# Tuning a nanobody against acylphosphatase

The starting design was a 115-residue nanobody that sat against a helix of acylphosphatase and the loops beside it, mainly through its second and third binding loops, CDR2 and CDR3. Every structure and every verdict on binding here was computed, not measured.

Target sequence: MSDEARITAWVRGRVQGVGFRWFTRENALEIGGLTGFALNLDDGRVQVVAEGPRENCHRLLDWLRSGDTPGRVDGVTEIWDTPRGGYEGFQVR

Starting nanobody: QLQLVESGGGLVQAGGSMRLSCAASRNIDDYVMGWHRQAPGKQRELVAKYFKRLTAYADSVKGRFTISRDNTKNTVYLQMNSLKVEDTAVYYCAALDPGDTSEYWGQGTQVTVSS

Structure prediction before any mutation:
């Protein structure tokens, strides 16, 4: 039985202006079952919110840490929570 | 500096196909390559991005357009299928160096889709 979760992840590094949010969205869509968004924050981080099966949220988190992205990921901090719902697809904000 | 030259644009009927090419003056393996477009009176918008093995697409073109690269050339392609009148725009090839965020742009090529 699928265990639904919400992650909020903060990605620091050289992650703005390099296409990072678009490739994050594409990876979330490839994993499947995820809704949420990727948002540039004013302090240079990218915030990633994803809801879906816990296993799929872990896969997205692992990808964010993998360094397969353009730019450079220096670290990822996350919190876990229960899903809120209400997202349509996975958006670049 | 990196130079980009688009080709392949022109006039095509709705429902048709067209392939754009972007020739780069040197190796592009470490660049985020992309296609953007600008319709008359509209802001320039992302169409597709390509980086190493990763691709990404705008929702308006997903399933119809494909970005790809010829591994034997410094060339990126945009295959456009099932073209619609709203795809009419100047299409620009772009390269972004993710190390320092420098951007390089081509001159653009006109695509006109007639009904």

Residues are numbered sequentially along each chain, not by an antibody scheme, and all mutations were in the binder.

Two aromatic residues on the target helix, Trp22 and Phe23, formed the centre of the site. In the binder's CDR2, Lys49 and Ala56 lay against both, Leu54 met Phe23, and Phe51 spanned Phe23 and the target loop residues Thr69 and Pro70. Binder Val32, from CDR1, also touched Phe23 and Pro70, while framework Leu46 covered Trp22.

In CDR3, Leu96 and Pro98 rested on target Val18, and the backbone of Gly99 hydrogen-bonded to target Arg14. Salt bridges joined binder Arg53, Asp59 and Lys62 to target Asp68, Arg25 and Glu26, respectively. This design was the first template, meaning the best design so far, on which each variant was built and against which it was judged.

## p.Phe51Tyr + p.Arg53Lys

The first variant added a hydroxyl to the ring lying on target Phe23, Thr69 and Pro70, and put lysine in place of the arginine paired with target Asp68. It was predicted to stabilize the complex and became the template.

Tyr51 kept the same partners, while Lys53 made no lasting contact, so the salt bridge appeared dispensable. The contacts did not explain the gain or show which mutation supplied it.

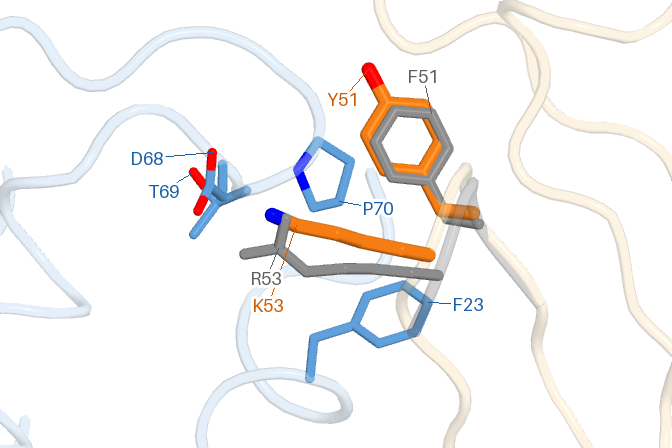
The p.Phe51Tyr + p.Arg53Lys mutations, with old side chains in gray, new ones in orange, and target Phe23, Asp68, Thr69 and Pro70 in blue. These views use one predicted model apiece and draw its polar contacts as dashes; some don't hold up in repeat predictions, and the text doesn't count them.

## p.Tyr51Phe + p.Leu96Tyr

Tyr51, on target Phe23, Thr69 and Pro70, reverted to phenylalanine, while Leu96, on target Val18, became tyrosine. The pair was expected to hurt badly, and no reliable binding pose emerged. Since Phe51 had fitted in the starting design, the bulkier ring at 96 was the likelier cause.

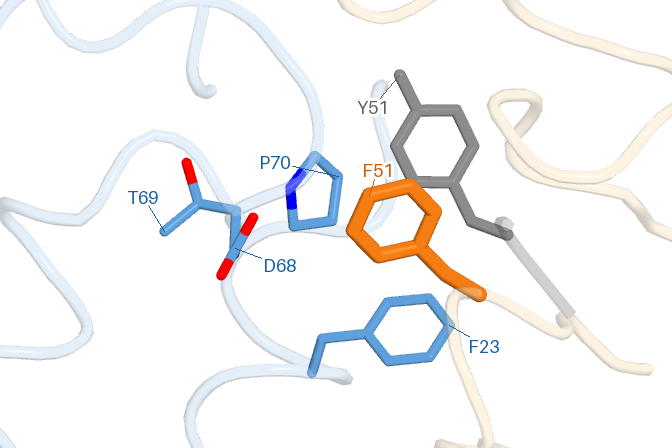
The p.Tyr51Phe mutation beside target Phe23, Asp68, Thr69 and Pro70.

## p.Tyr51Gln + p.Tyr57Gln

Glutamine replaced both Tyr51, which bridged target Phe23 and the Pro70 loop, and Tyr57, which only grazed target Trp22, Arg25 and Glu26. This was predicted to be severely damaging. The nanobody could not be placed with confidence, perhaps because flexible amides offer much less packing surface than aromatic rings.

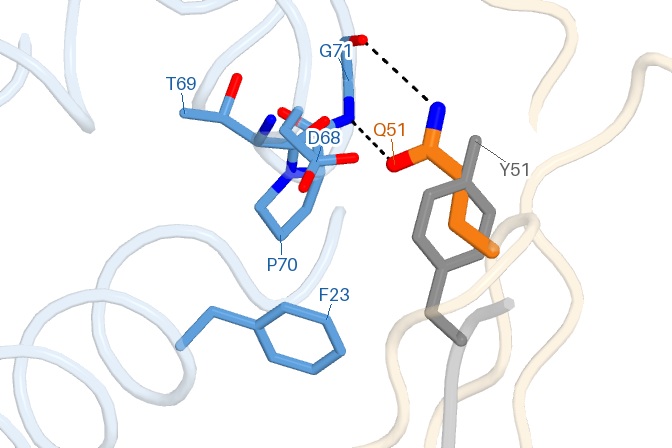
The p.Tyr51Gln mutation with target Phe23 and the loop from Asp68 to Gly71.

## p.Val32Ile + p.Leu96Arg

Val32, against target Phe23 and Pro70, grew by one carbon, and Leu96, against target Val18, became arginine. Together they were predicted to destabilize the complex greatly, leaving its geometry uncertain. Crowding at 32 or a charge beside the nonpolar target valine could each have been responsible.

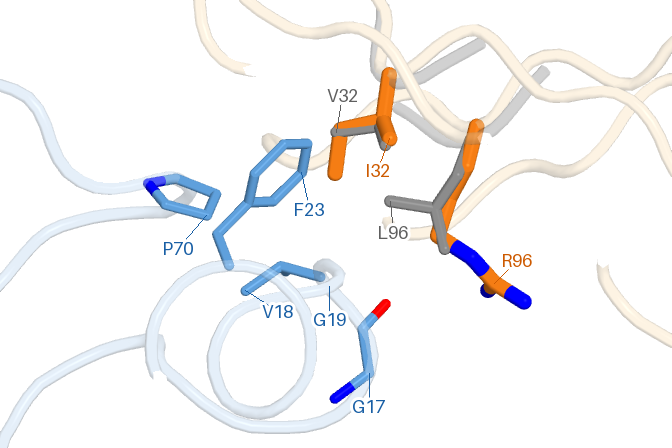
The p.Val32Ile + p.Leu96Arg mutations near target Val18, Phe23 and Pro70.

## p.Leu54Ile + p.Pro98Leu

In the template, Leu54 touched target Phe23 and Trp63, while Pro98 lay on target Val18 and Pro70 and bonded to Arg14 through its backbone. Changing them to isoleucine and leucine was expected to hurt considerably.

No dependable pose was found. Both positions stayed hydrophobic, suggesting a problem of shape: isoleucine branches closer to the backbone, and leucine lacks proline's restraining ring.

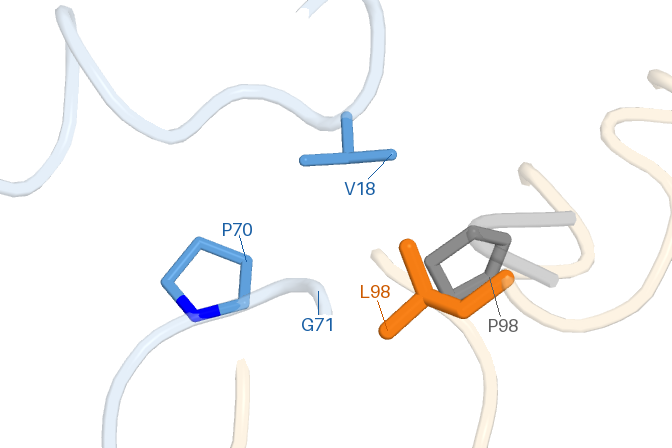
The p.Pro98Leu mutation next to target Val18, Pro70 and Gly71.

## p.Lys53Arg + p.Thr55His

Lys53, which had no steady partner, returned to arginine, and Thr55, in light contact with target Phe23 and Glu26, became histidine. The variant was predicted to be damaging, although it kept a pose.

Arg53 did not recover its salt bridge to target Asp68, and His55 brushed the same residues as threonine had. Nothing in these contacts accounted for the loss.

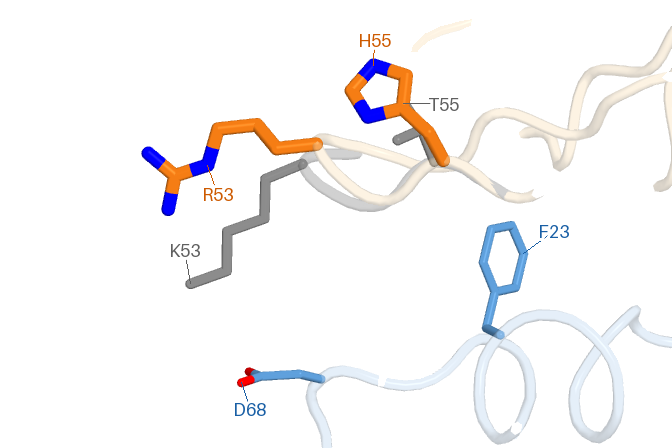
The p.Lys53Arg + p.Thr55His mutations with target Phe23 and Asp68.

## p.Lys53Gln + p.Leu54Gly

Here the unpartnered Lys53 became glutamine, and Leu54, on target Phe23 and Trp63, became glycine. Strong destabilization was predicted, with no convincing placement of the binder. Glycine removes the side chain and loosens the backbone, which plausibly mattered more than losing an unpaired charge.

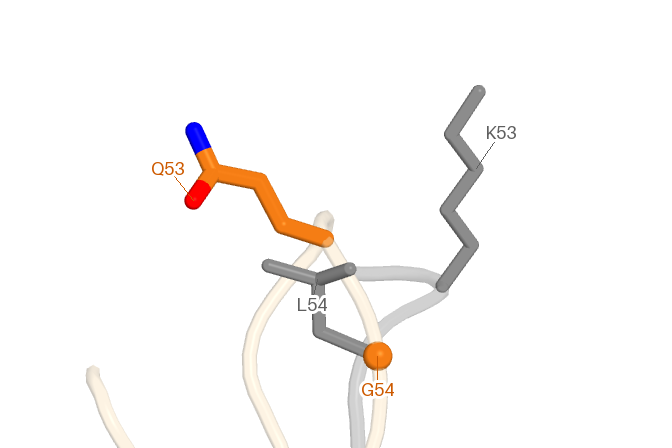
The p.Lys53Gln + p.Leu54Gly mutations, with the old binder overlaid on the new pose.

## p.Thr55Trp + p.Ala56Lys

Tryptophan replaced Thr55, which skimmed target Phe23 and Glu26, and lysine replaced Ala56, which nestled against target Trp22, Phe23 and Glu26. The combination was predicted to do heavy damage, and its contacts could not be assigned. Lysine might in principle pair with Glu26, but there may have been too little room for either larger residue.

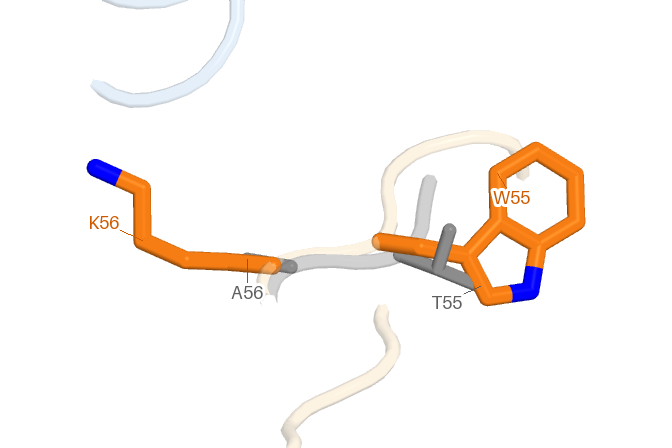
The p.Thr55Trp + p.Ala56Lys mutations, with the old binder superimposed on the new pose.

## p.Tyr51Trp + p.Pro98Lys

Tyr51 and Pro98 both touched target Pro70, and reached target Phe23 and Val18, respectively. Swapping them for tryptophan and lysine was expected to hurt a great deal. The model settled on no trustworthy arrangement, possibly because of an oversized ring at 51, a less rigid CDR3, or both.

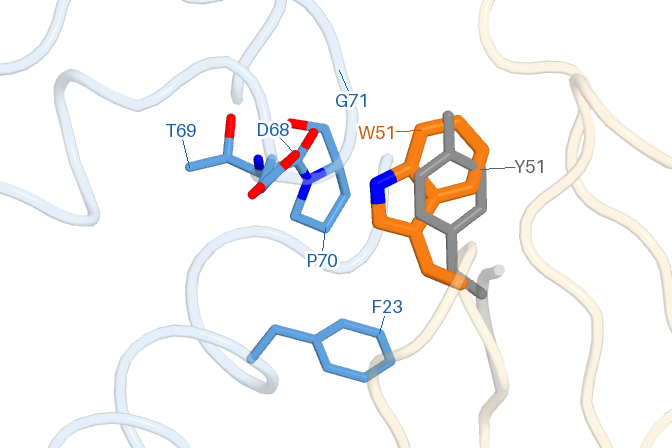
The p.Tyr51Trp mutation beside target Phe23 and the loop from Asp68 to Gly71.

## p.Tyr51Arg + p.Thr55Pro

Arginine took the place of the ring on target Phe23, Thr69 and Pro70, and proline replaced Thr55 at the edge of target Phe23 and Glu26. This variant was predicted to destabilize the complex sharply and gave no clear pose. A charge may have suited the largely nonpolar patch poorly, and proline may have distorted CDR2.

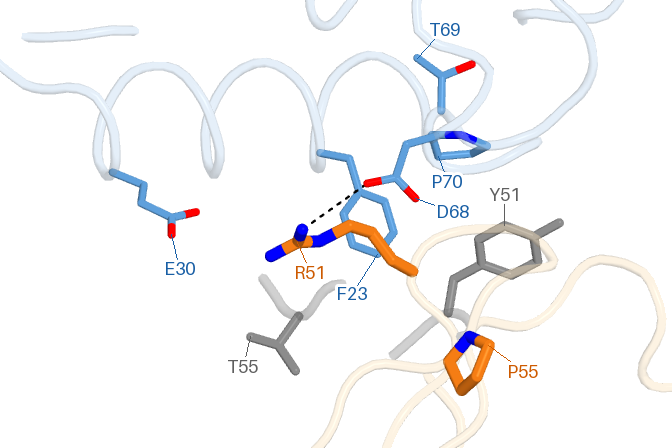
The p.Tyr51Arg + p.Thr55Pro mutations with target Phe23, Glu30, Asp68, Thr69 and Pro70.

## p.Leu54Phe + p.Ala56Val

Leu54, on target Phe23 and Trp63, was enlarged to phenylalanine, and Ala56, on target Trp22, Phe23 and Glu26, to valine. The predicted damage was large, and the binder's position was unresolved. Extra hydrophobic surface helps only where it fits, and this part of the interface may already have been full.

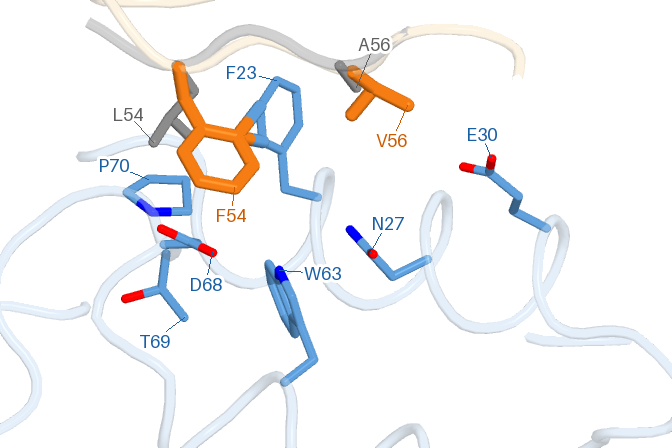
The p.Leu54Phe + p.Ala56Val mutations near target Phe23, Trp63 and Pro70, with the old binder laid over the new pose.

## p.Pro98Gly + p.Thr101His

Within CDR3, glycine replaced Pro98, a partner of target Arg14, Val18 and Pro70, and histidine replaced Thr101, which lightly met target Gln16, Gly17 and Val18. These mutations were expected to hurt severely, and no credible pose remained. Every variant lacking Pro98 had fared poorly, consistent with its ring shaping the loop, although it was never changed alone.

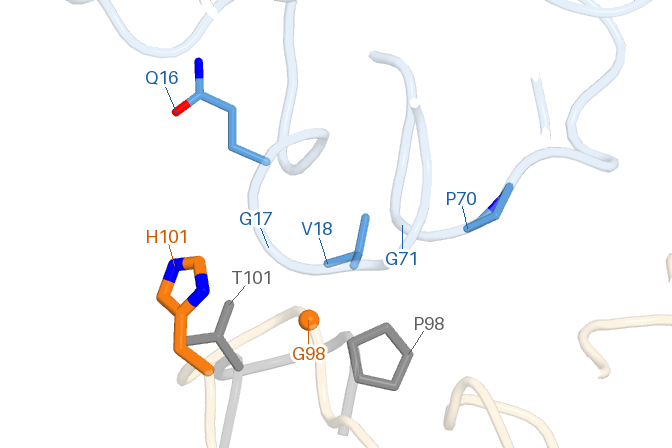
The p.Pro98Gly + p.Thr101His mutations with target Gln16, Gly17, Val18, Pro70 and Gly71.

## p.Lys53Arg + p.Ala56Val

Arginine replaced the unpaired Lys53, while valine replaced Ala56 against target Trp22, Phe23 and Glu26. The complex was predicted to be far less stable, with no reliable contacts to inspect.

Arg53 had allowed a pose in earlier designs, so suspicion fell on Val56. All the enlargements tried at 56 fitted the idea of a tight space against the helix.

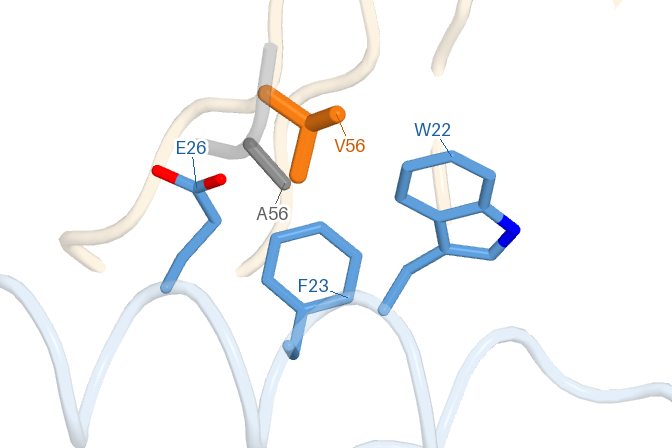
The p.Ala56Val mutation facing target Trp22, Phe23 and Glu26.

## p.Lys49Arg + p.Gly99His

Lys49, lying along target Trp22 and Phe23, became arginine, and Gly99, only faintly touching target Arg14 in this template, became histidine. The pair was expected to hurt.

Arg49 kept Phe23 but lost Trp22. His99 made a backbone hydrogen bond to Arg14, and binder Leu96 and Thr101 gained packing against target Gly17. The lost tryptophan contact may have outweighed those additions.

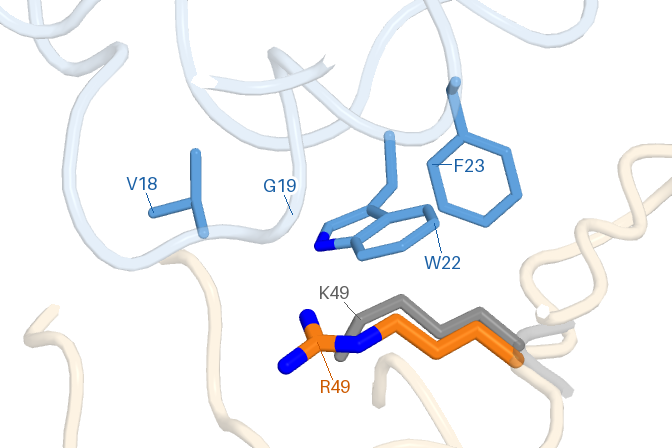
The p.Lys49Arg mutation with target Val18, Gly19, Trp22 and Phe23.

## p.Tyr51Met + p.Leu96Ile

Methionine replaced Tyr51 on target Phe23, Thr69 and Pro70, and isoleucine replaced Leu96 on target Val18. The variant was predicted to be highly damaging and could not be positioned reliably. A flexible chain may have been a poor substitute for a flat ring, though this variant alone could not exclude the altered branching at 96.

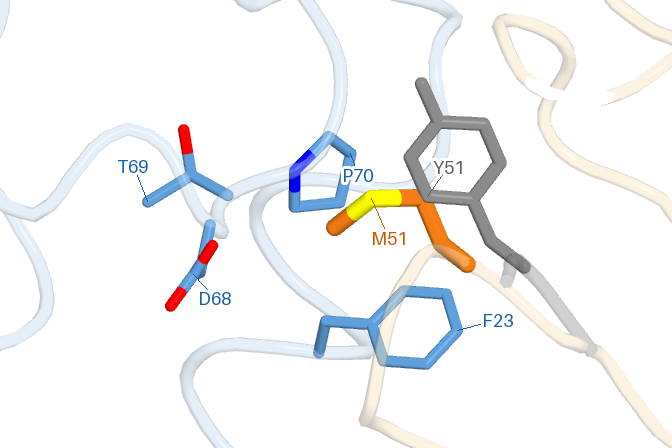
The p.Tyr51Met mutation near target Phe23, Asp68, Thr69 and Pro70.

## p.Leu96Ile + p.Gly99Gln

Leu96, on target Val18, again became isoleucine, now with glutamine replacing Gly99 at the fringe of target Arg14. This combination was predicted to be advantageous, and both mutations joined Tyr51 and Lys53 in the template.

Ile96 only brushed target Gly17 and Val18, but Gln99 hydrogen-bonded to Arg14 through both backbone and side chain. An amide oxygen is a good acceptor for arginine, making this a plausible source of the gain, although neither mutation was tested alone. The result also pointed to Met51 as the previous variant's likelier problem.

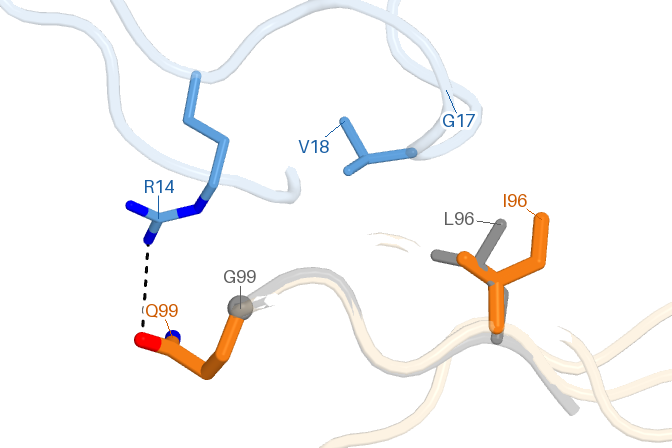
The p.Leu96Ile + p.Gly99Gln mutations with target Arg14, Gly17 and Val18.

## p.Tyr50Ile + p.Tyr51Leu

Tyr50, which hardly reached target Phe23, became isoleucine, and Tyr51, seated on target Phe23, Thr69 and Pro70, became leucine. Relative to the updated template, this was predicted to destabilize the complex greatly. No firm pose emerged, suggesting that hydrophobicity alone could not replace one or both rings.

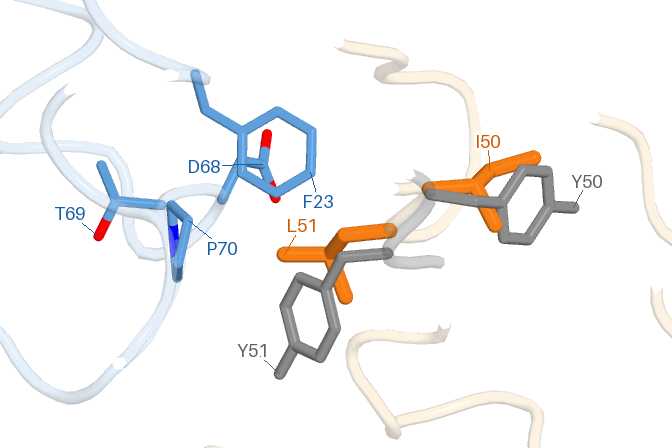
The p.Tyr50Ile + p.Tyr51Leu mutations beside target Phe23, Asp68, Thr69 and Pro70.

## p.Tyr51Met + p.Thr55Phe

Tyr51, between target Phe23 and the Pro70 loop, changed to methionine, while Thr55, just reaching target Phe23 and Glu26, changed to phenylalanine. The variant was expected to hurt badly, and its interface was undefined. A ring at 55 apparently did not make up for the one lost at 51, and may have added crowding of its own.

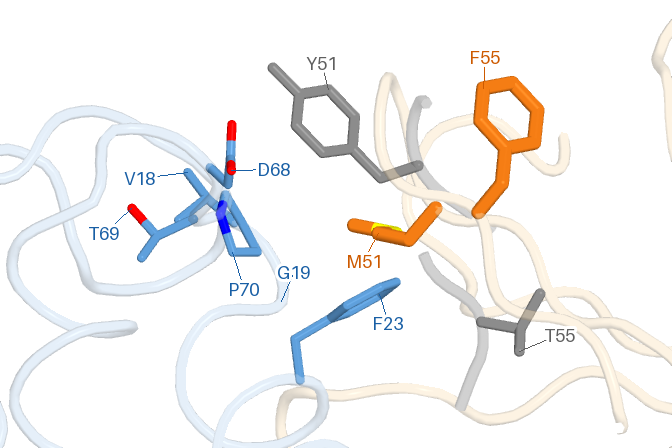
The p.Tyr51Met + p.Thr55Phe mutations with target Val18, Phe23, Thr69 and Pro70.

## The final design: p.Phe51Tyr + p.Arg53Lys + p.Leu96Ile + p.Gly99Gln

The best design carried these four mutations and was predicted to bind better than the starting nanobody, with moderate confidence in its modelled interface.

Final nanobody: QLQLVESGGGLVQAGGSMRLSCAASRNIDDYVMGWHRQAPGKQRELVAKYYKKLTAYADSVKGRFTISRDNTKNTVYLQMNSLKVEDTAVYYCAAIDPQDTSEYWGQGTQVTVSS

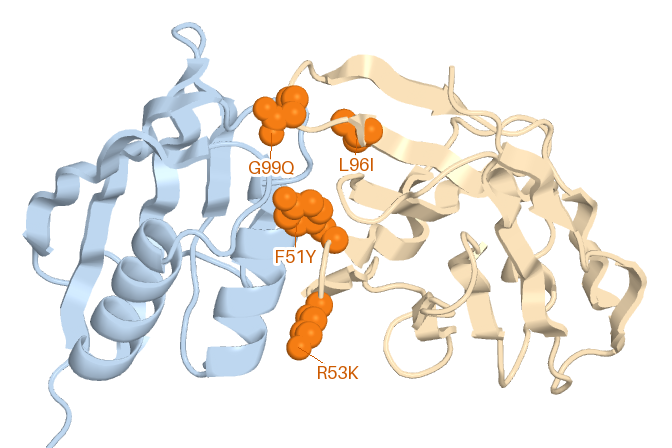
The whole final complex, with the target in pale blue, the binder in pale orange, and side chains that differ from the start as orange spheres.

## What this target wants from a binder

The predictions favored a close fit around target Trp22 and Phe23, supplied by binder Val32, Leu46, Lys49, Tyr51, Leu54 and Ala56. Position 51 appeared to need a single aromatic ring, 54 the shape of leucine, and 56 a very small side chain. At 49, lysine reached both target rings where arginine reached only one.

Around that core, they favored Pro98 against target Val18, an aliphatic residue at 96, and a hydrogen-bonding glutamine at 99 facing target Arg14. Framework Asp59 and Lys62 retained salt bridges to target Arg25 and Glu26 but were never varied, while the bridge from position 53 to target Asp68 was dispensable.

The predictions disfavored variants that added bulk at 54 through 56, removed Leu54 or Pro98, put tyrosine or arginine at 96, or placed anything tested other than tyrosine or phenylalanine at 51. Because mutations always came in pairs, these preferences remained inferences, but together they favored preserving the core's shape and adding polar contacts at its rim.